Researcher: The target is a bacterial PTS sugar transporter subunit IIA: MRIHDYLPLTLVNANLTGTQPTSVLTELSQMIADSNEELDATRVLTVLEERERLGSTGIGNGIAIPHSKLPGLRSVILAVGRSAAGIDFDSMDGEPTHIFFVIVAPEDSVGVHLSLLARISALAEDEDVCKAMIRSKSDEDLRNTIIEADERNGD

The starting nanobody is: QVQLVESGGGLVQAGGSLRLSCAASGFTSSDLILAWYRQAPGKEREWVAAIMTSLGVTRYADSVKGRFTISRDNAKNTVYLQMNSLKPEDTAVYYCNVRTRDRSGDKINYWGQGTQVTVSA

The predicted pose of the binder on its target:
């Protein structure tokens, strides 16, 4: 599987405007709900915030992977956002978070969301890839940077 | 009740090795970021390394990359810091840390008592 299969351009926002964790997650939750007419943005935000309280998903190098199960969801949804200024997301390396990979998955999901988390974690290990994502200039530029890096990692 | 207990500190010659342990108890979540910090005399406490337990992701300060390794023992609920190629500038009290948030979203920091590491020239 590849990130390309799960990341339409409509779920990429290279220009998040929120300055706090909640406002950034609100923007991304609304974007997910706008793309999926059966979803409610408040429900998405609630499950993401509840997961974040258990322990930050800020994995360092400017990357976070907010993720949760969402009851009633039929397929995994991936969305990506970029904050040029960076957000204090309580990241494990103490640095600001600029790139947010949000994953919501069906409650009975087994493999797809774990595979996405693993691929995103691998991207985050490459500091040059992380810098390229942070420097992206548009939704399309951000999406292409992610997809090209993911393709280089292979299966 | 939440507790973090460090052990494994001591005196070692430059170039030597030590393994620190942090025993964590009383936490309700398995999805933690557990970090090591250190504080040398007259200096501010500085971050050294961290592990996100759910994904196994590790991060290191530049000053320790390649010399220190953070790991978790799944059977013992314990996190280790393996310190190799120790230098006199690694001399410090080493602290284990866990960060969470309360229901209001306010940060909560838990700290251990610290363990002394002394590296002689």
């Amino acid at each position: 599987m590849r990130i390309h299969d799960y990341l339409p351009l409509t779920l990429v926002n290279a220009n998040l405007t929120g300055t706090q964790p909640t406002s950034v997650l609100t923007e991304l939750s609304q974007m997910i709900a706008d793309s999926n007419e059966e979803l409610d943005a408040t429900r998405v935000l609630t499950v993401l915030e509840e997961r974040e309280r258990l322990g930050s998903t800020g994995i360092g190098n400017g990357i976070a992977i907010p993720h949760s199960k969402l009851p009633g969801l039929r397929s995994v949804i991936l969305a990506v956002g970029r904050s040029a200024a960076g957000i204090d997301f309580d990241s494990m390396d103490g640095e600001p978070t600029h790139i947010f990979f949000v994953i919501v998955a069906p409650e009975d999901s087994v493999g797809v969301h774990l595979s996405l988390l693993a691929r995103i974690s691998a991207l985050a290990e490459d500091e040059d890839v992380c810098k390229a994502m942070i420097r992206s200039k548009s939704d399309e530029d951000l999406r292409n940077t992610i997809i090209e890096a993911d393709e280089r990692n292979g299966d | 009740q939440v507790q973090l207990v460090e052990s494994g500190g001591g005196l070692v010659q430059a170039g030597g090795s030590l393994r620190l342990s942090c025993a964590a108890s009383g936490f309700t979540s398995s999805d933690l970021i557990l970090a090591w910090y250190r504080q040398a005399p007259g200096k501010e406490r500085e971050w050294v390394a961290a592990i996100m337990t759910s994904l196994g992701v590790t991060r290191y300060a530049d000053s320790v990359k390649g010399r220190f390794t953070i790991s978790r023992d799944n059977a013992k609920n314990t996190v280790y810091l393996q310190m190799n190629s120790l230098k006199p500038e690694d001399t410090a009290v080493y602290y284990c840390n866990v960060r969470t948030r309360d229901r209001s979203g306010d940060k909560i920091n838990y700290w251990g008592q610290g363990t002394q590491v002394t590296v002689s020239a």

How does it sit?

Modeller: Numbering each chain sequentially, binder Ile33, Ala50, Met52, Val57 and Arg59 surround Met92 in a target loop. Binder Asp31, Arg59, Lys65, Arg99 and Lys107 form salt bridges with target Arg51, Glu125, Glu127, Asp90 and Asp88, respectively. All structures and outcomes here come from computation, not experiment. Each step is compared with the parent, the best design so far.

Researcher: Is binding stronger or weaker with Arg99Pro, in CDR3?

Modeller: Weaker, by prediction. Arginine pairs with target Asp90 and hydrogen-bonds to the Ser91 backbone. Proline can do neither, and new contacts between binder Trp47 and target Met92 apparently cannot compensate.

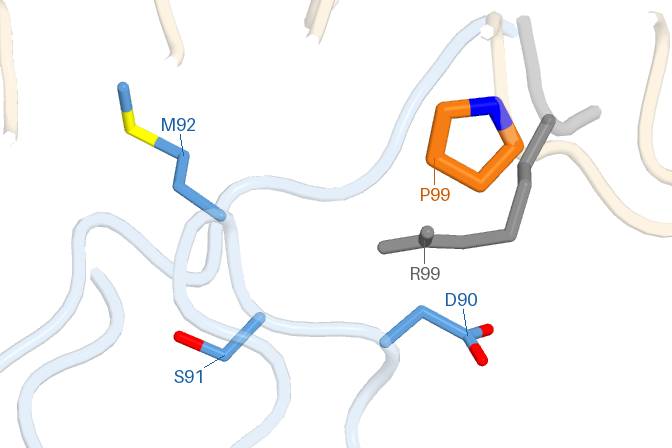
Arg99Pro, with the old side chain gray, the new one orange, and target Asp90, Ser91 and Met92 blue. Throughout, dashed lines are the polar contacts of just the one model drawn; the discussion ignores those that don't recur across predictions.

Researcher: Would you expect Asn109Ser, in CDR3, to help engagement?

Modeller: No, predicted engagement seems unaffected. Neither residue holds a target contact, although binder Trp47 gains contacts with target Met92. The parent stays.

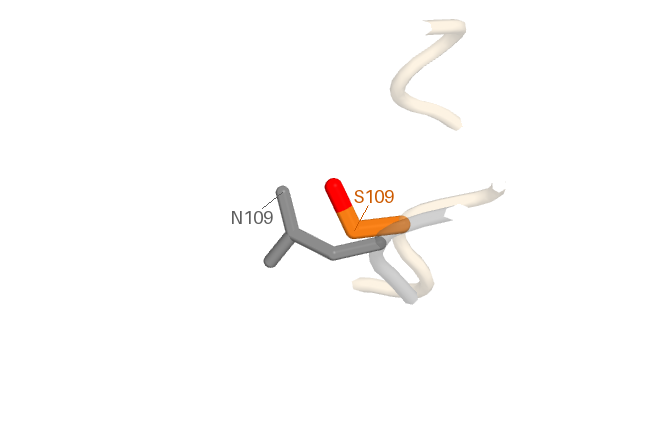
Asn109Ser, with no target residue close enough to draw.

Researcher: Does Thr58Asp, in CDR2, improve complementarity?

Modeller: No, modelled binding is about unchanged, so the parent stays. Both residues only graze target Met92. Binder Ala50 loses its packing there and Arg59 its bridge to target Glu125, at little apparent cost.

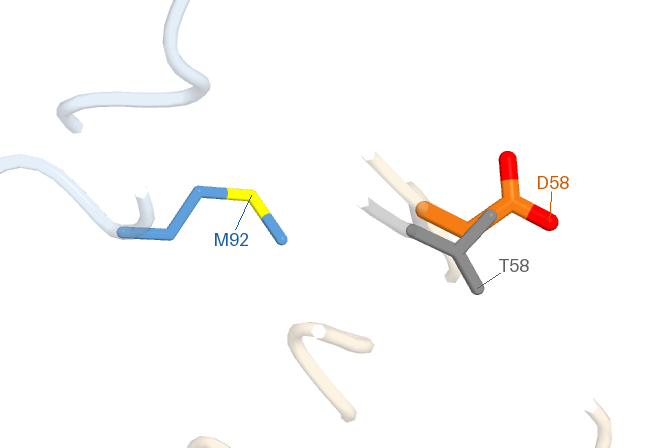
Thr58Asp beside target Met92.

Researcher: Does binding survive Ser30Thr/Leu34Phe/Lys107Arg intact?

Modeller: Yes, and it is predicted to improve, making this the parent. In CDR3, Arg107 keeps lysine's bridge to target Asp88 and its packing against Asp90, adding a hydrogen bond to the Asp88 backbone. CDR1 positions 30 and 34 make no lasting target contact before or after. Binder Asp31 trades its bridge to target Arg51 for contact with Leu54. No single replacement can take the credit from this step.

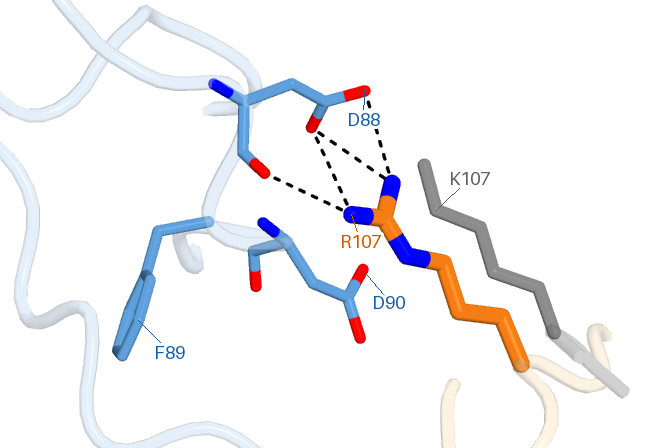
Lys107Arg beside target Asp88, Phe89 and Asp90.

Researcher: Will the target be bound less tightly after Arg101Ile, in CDR3?

Modeller: Yes, far less tightly, the prediction says. The parent's Arg101 lies against target Arg53 and pairs with Asp90. Losing that charge may be the cause, but the variant has no reliable placement from which to read contacts.

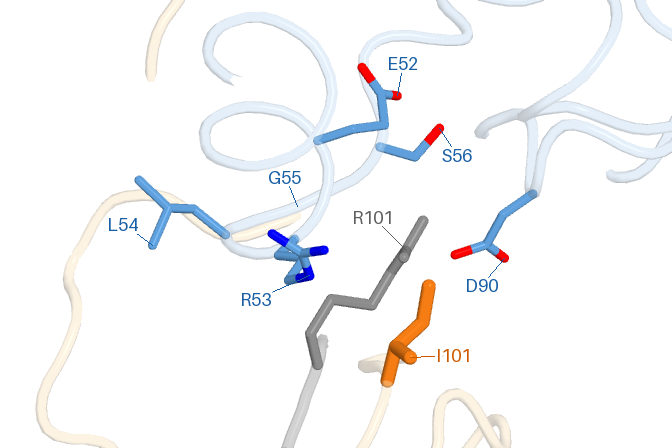
Arg101Ile laid onto the parent's pose, near target Glu52, Arg53 and Asp90.

Researcher: Gain, loss or no change from Asn109Ser on this parent?

Modeller: A predicted gain, and it is carried forward. Position 109 still holds no target contact, but binder Arg101 gains a hydrogen bond to the backbone of target Glu52. Since this replacement is neutral in the starting design, its benefit seems indirect and dependent on the surrounding sequence.

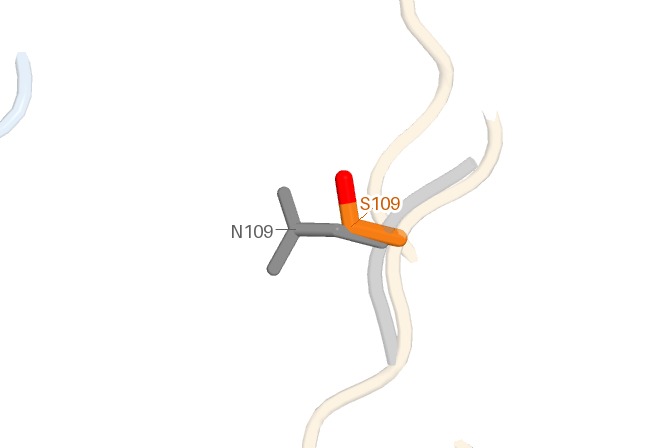
Asn109Ser, with no target residue within drawing range.

Researcher: Stronger or weaker with Asp31Asn/Met52Arg/Arg107Ser, spanning all three CDRs?

Modeller: Far weaker in the prediction, with no dependable pose. In the parent, Asp31 touches target Leu54, Met52 nestles against target Thr57, Ile59 and Met92, and Arg107 holds target Asp88. A charge at 52 may suit that largely nonpolar patch poorly, but the three effects are entangled.

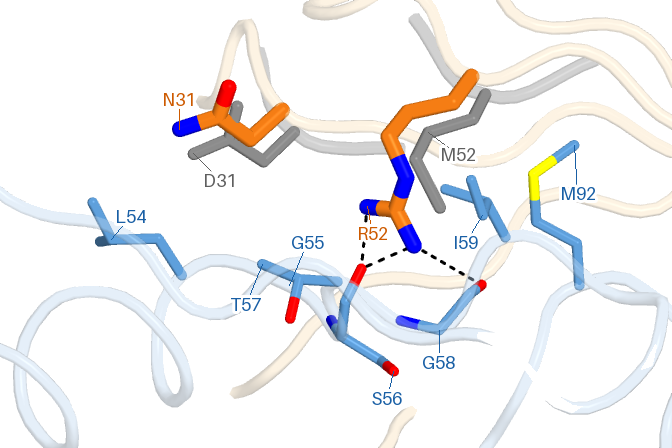
Met52Arg and Asp31Asn near target Leu54, Thr57, Ile59 and Met92.

Researcher: Would you expect Arg107Ser alone to help?

Modeller: No, it is expected to hinder engagement greatly. Serine hydrogen-bonds to target Asp90 but gives up both links to Asp88, and several contacts elsewhere disappear. It probably lacks the reach and charge this acidic loop favors.

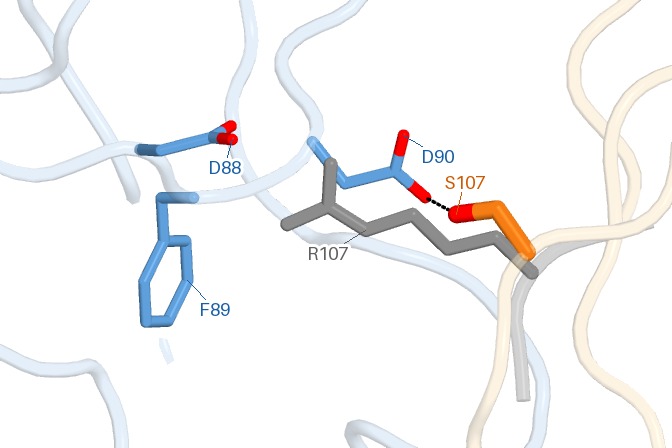
Arg107Ser beside target Asp88, Phe89 and Asp90.

Researcher: Does Arg59His, in CDR2, improve the fit?

Modeller: No, computed binding worsens sharply. Arginine bonds to the backbone of target Ile59, rests on Met92 and pairs with Glu125, whereas histidine only lies against Gly60. Binder Arg101 and Arg107 also lose their hydrogen bonds to the target backbone.

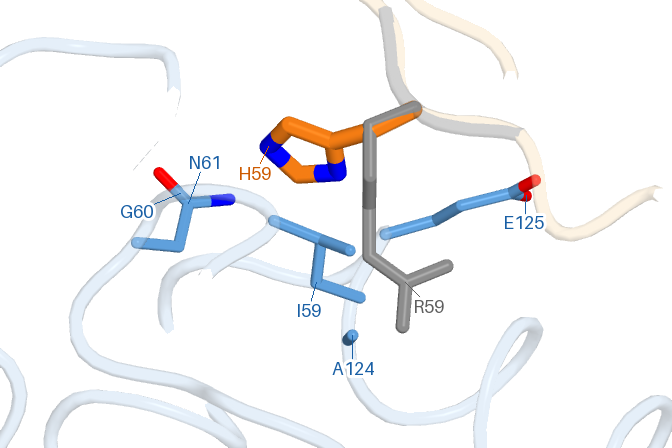
Arg59His, with the old binder laid onto the new pose, near target Ile59, Gly60 and Glu125.

Researcher: Does binding survive Arg59Gly intact?

Modeller: Yes, essentially intact by prediction, and the parent stays. Glycine merely brushes target Met92, where binder Ala50 gains packing and Val57 loses it. Arginine's contacts therefore look dispensable, and histidine's penalty may come from accommodating its ring.

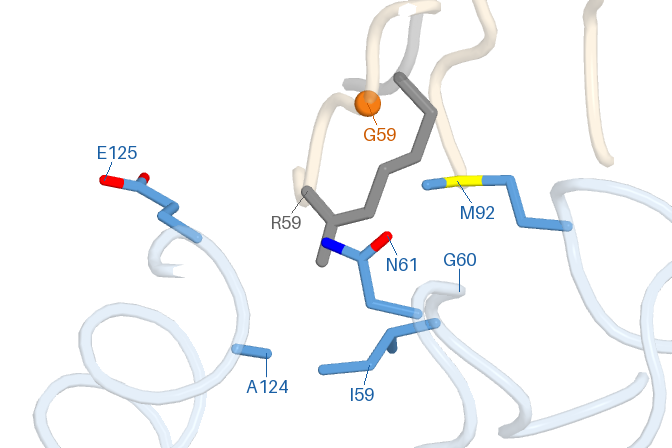
Arg59Gly near target Ile59, Met92 and Glu125.

Researcher: Will the target be held less tightly after Ile33Asp, in CDR1?

Modeller: Yes, much less tightly, as modelled. Isoleucine presses against target Met92, while aspartate only skims Gly55, Ser56 and Met92. Binder Val57 also loses its packing on that methionine. A carboxylate is costly to strip of water, so it probably suits this hydrophobic spot badly.

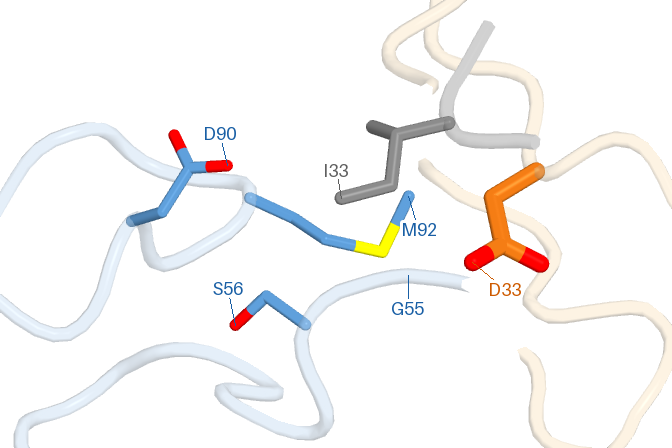
Ile33Asp near target Gly55, Ser56, Asp90 and Met92.

Researcher: Gain, loss or no change from Asp31His/Ser54Val/Gly105Thr, one in each CDR?

Modeller: A predicted loss. Binder position 31 still rests on target Leu54, position 54 still grazes target Arg51, and position 105 loses a faint touch with target Arg53. These small differences neither explain the loss nor identify a culprit.

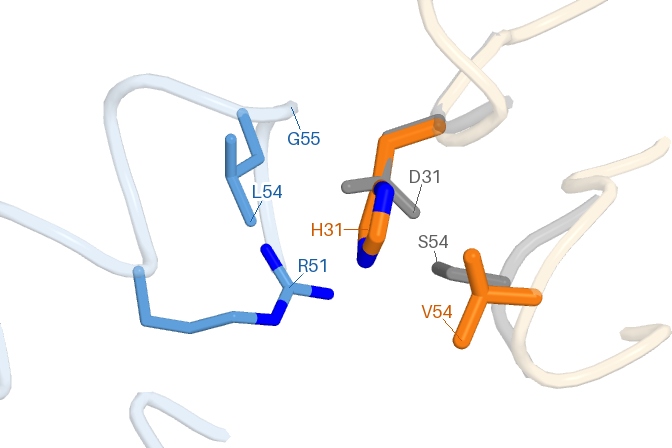
Asp31His and Ser54Val near target Arg51, Leu54 and Gly55.

Researcher: Which word fits binding with Arg99Lys: stronger or weaker?

Modeller: Weaker, by a large predicted margin. Arginine pairs with target Asp90 and bonds to the backbones of Ser91 and Met92. Lysine keeps the charge but sustains no contact, suggesting that the site needs arginine's branched set of hydrogen-bond donors.

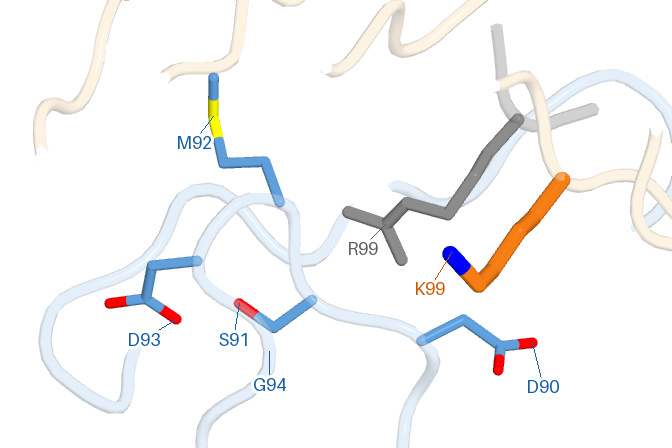
Arg99Lys beside target Asp90, Ser91 and Met92.

Researcher: Would you expect Asp31His alone to help?

Modeller: Yes, it is predicted to help, and it joins the parent. Both residues lie against target Leu54, and binder Arg99 loses packing on target Met92, so the contacts offer no clear explanation. A ring may suit leucine better than a carboxylate does. The earlier triple's loss now points to Ser54Val, Gly105Thr or the combination.

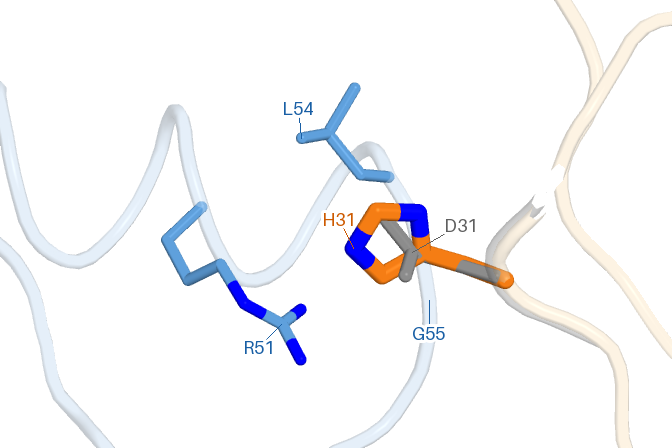
Asp31His near target Arg51, Leu54 and Gly55.

Researcher: Does Arg101Phe improve complementarity?

Modeller: No, modelled binding worsens greatly. Phenylalanine touches target Arg53, Gly55 and Asp90, but cannot reproduce arginine's bridge to Asp90 or its bond to the Glu52 backbone. Together with the isoleucine result, this suggests hydrophobic bulk cannot replace those polar links.

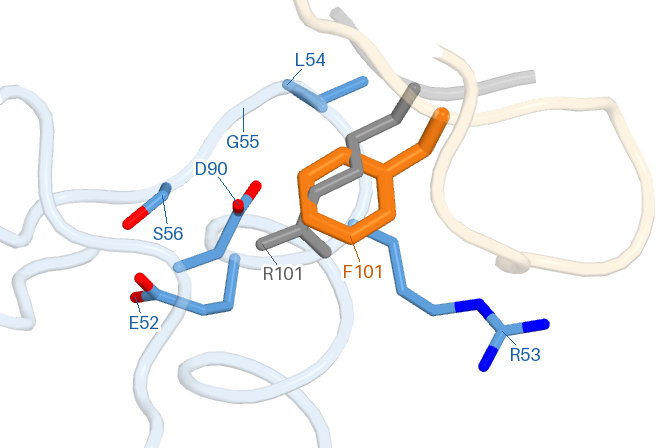
Arg101Phe near target Glu52, Arg53, Gly55 and Asp90.

Researcher: Does binding survive Arg107Lys intact?

Modeller: No, it is predicted to weaken. Lysine still lies against target Asp90 but loses both links to Asp88, and binder Arg101 loses its bond to target Glu52. This reversal isolates a benefit of arginine at 107, at least in this parent.

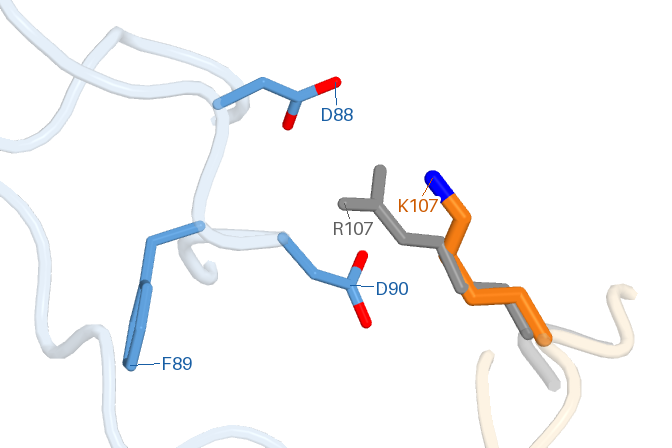
Arg107Lys beside target Asp88, Phe89 and Asp90.

Researcher: Which design is best overall?

Modeller: Ser30Thr/Asp31His/Leu34Phe/Lys107Arg/Asn109Ser, which has a confidently modelled interface and far better predicted binding than the start: QVQLVESGGGLVQAGGSLRLSCAASGFTSTHLIFAWYRQAPGKEREWVAAIMTSLGVTRYADSVKGRFTISRDNAKNTVYLQMNSLKPEDTAVYYCNVRTRDRSGDRISYWGQGTQVTVSA

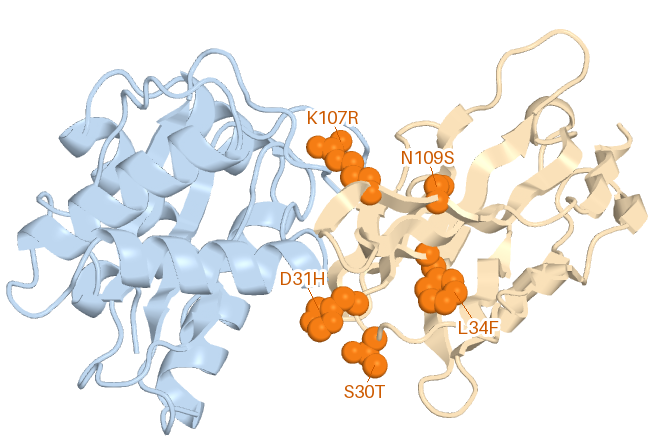
The final complex, with the target pale blue, the binder pale orange and side chains differing from the start as orange spheres.

Researcher: What does this target want from a binder?

Modeller: The predictions favor three CDR3 arginines that each combine a salt bridge with hydrogen bonding to the target backbone: Arg99 and Arg101 pair with target Asp90, and Arg107 with target Asp88. They also favor hydrophobic cover for target Met92, supplied by binder Ile33, Met52 and Val57, though only Ile33 is varied alone. Binder His31 helps beside target Leu54, and Ser109 helps in the right context.

They disfavor replacing those arginines, even with lysine at 99 or 107, and placing aspartate at binder position 33. Binder position 59 tolerates glycine but not histidine, so a residue with many contacts can be dispensable while its substitute still matters.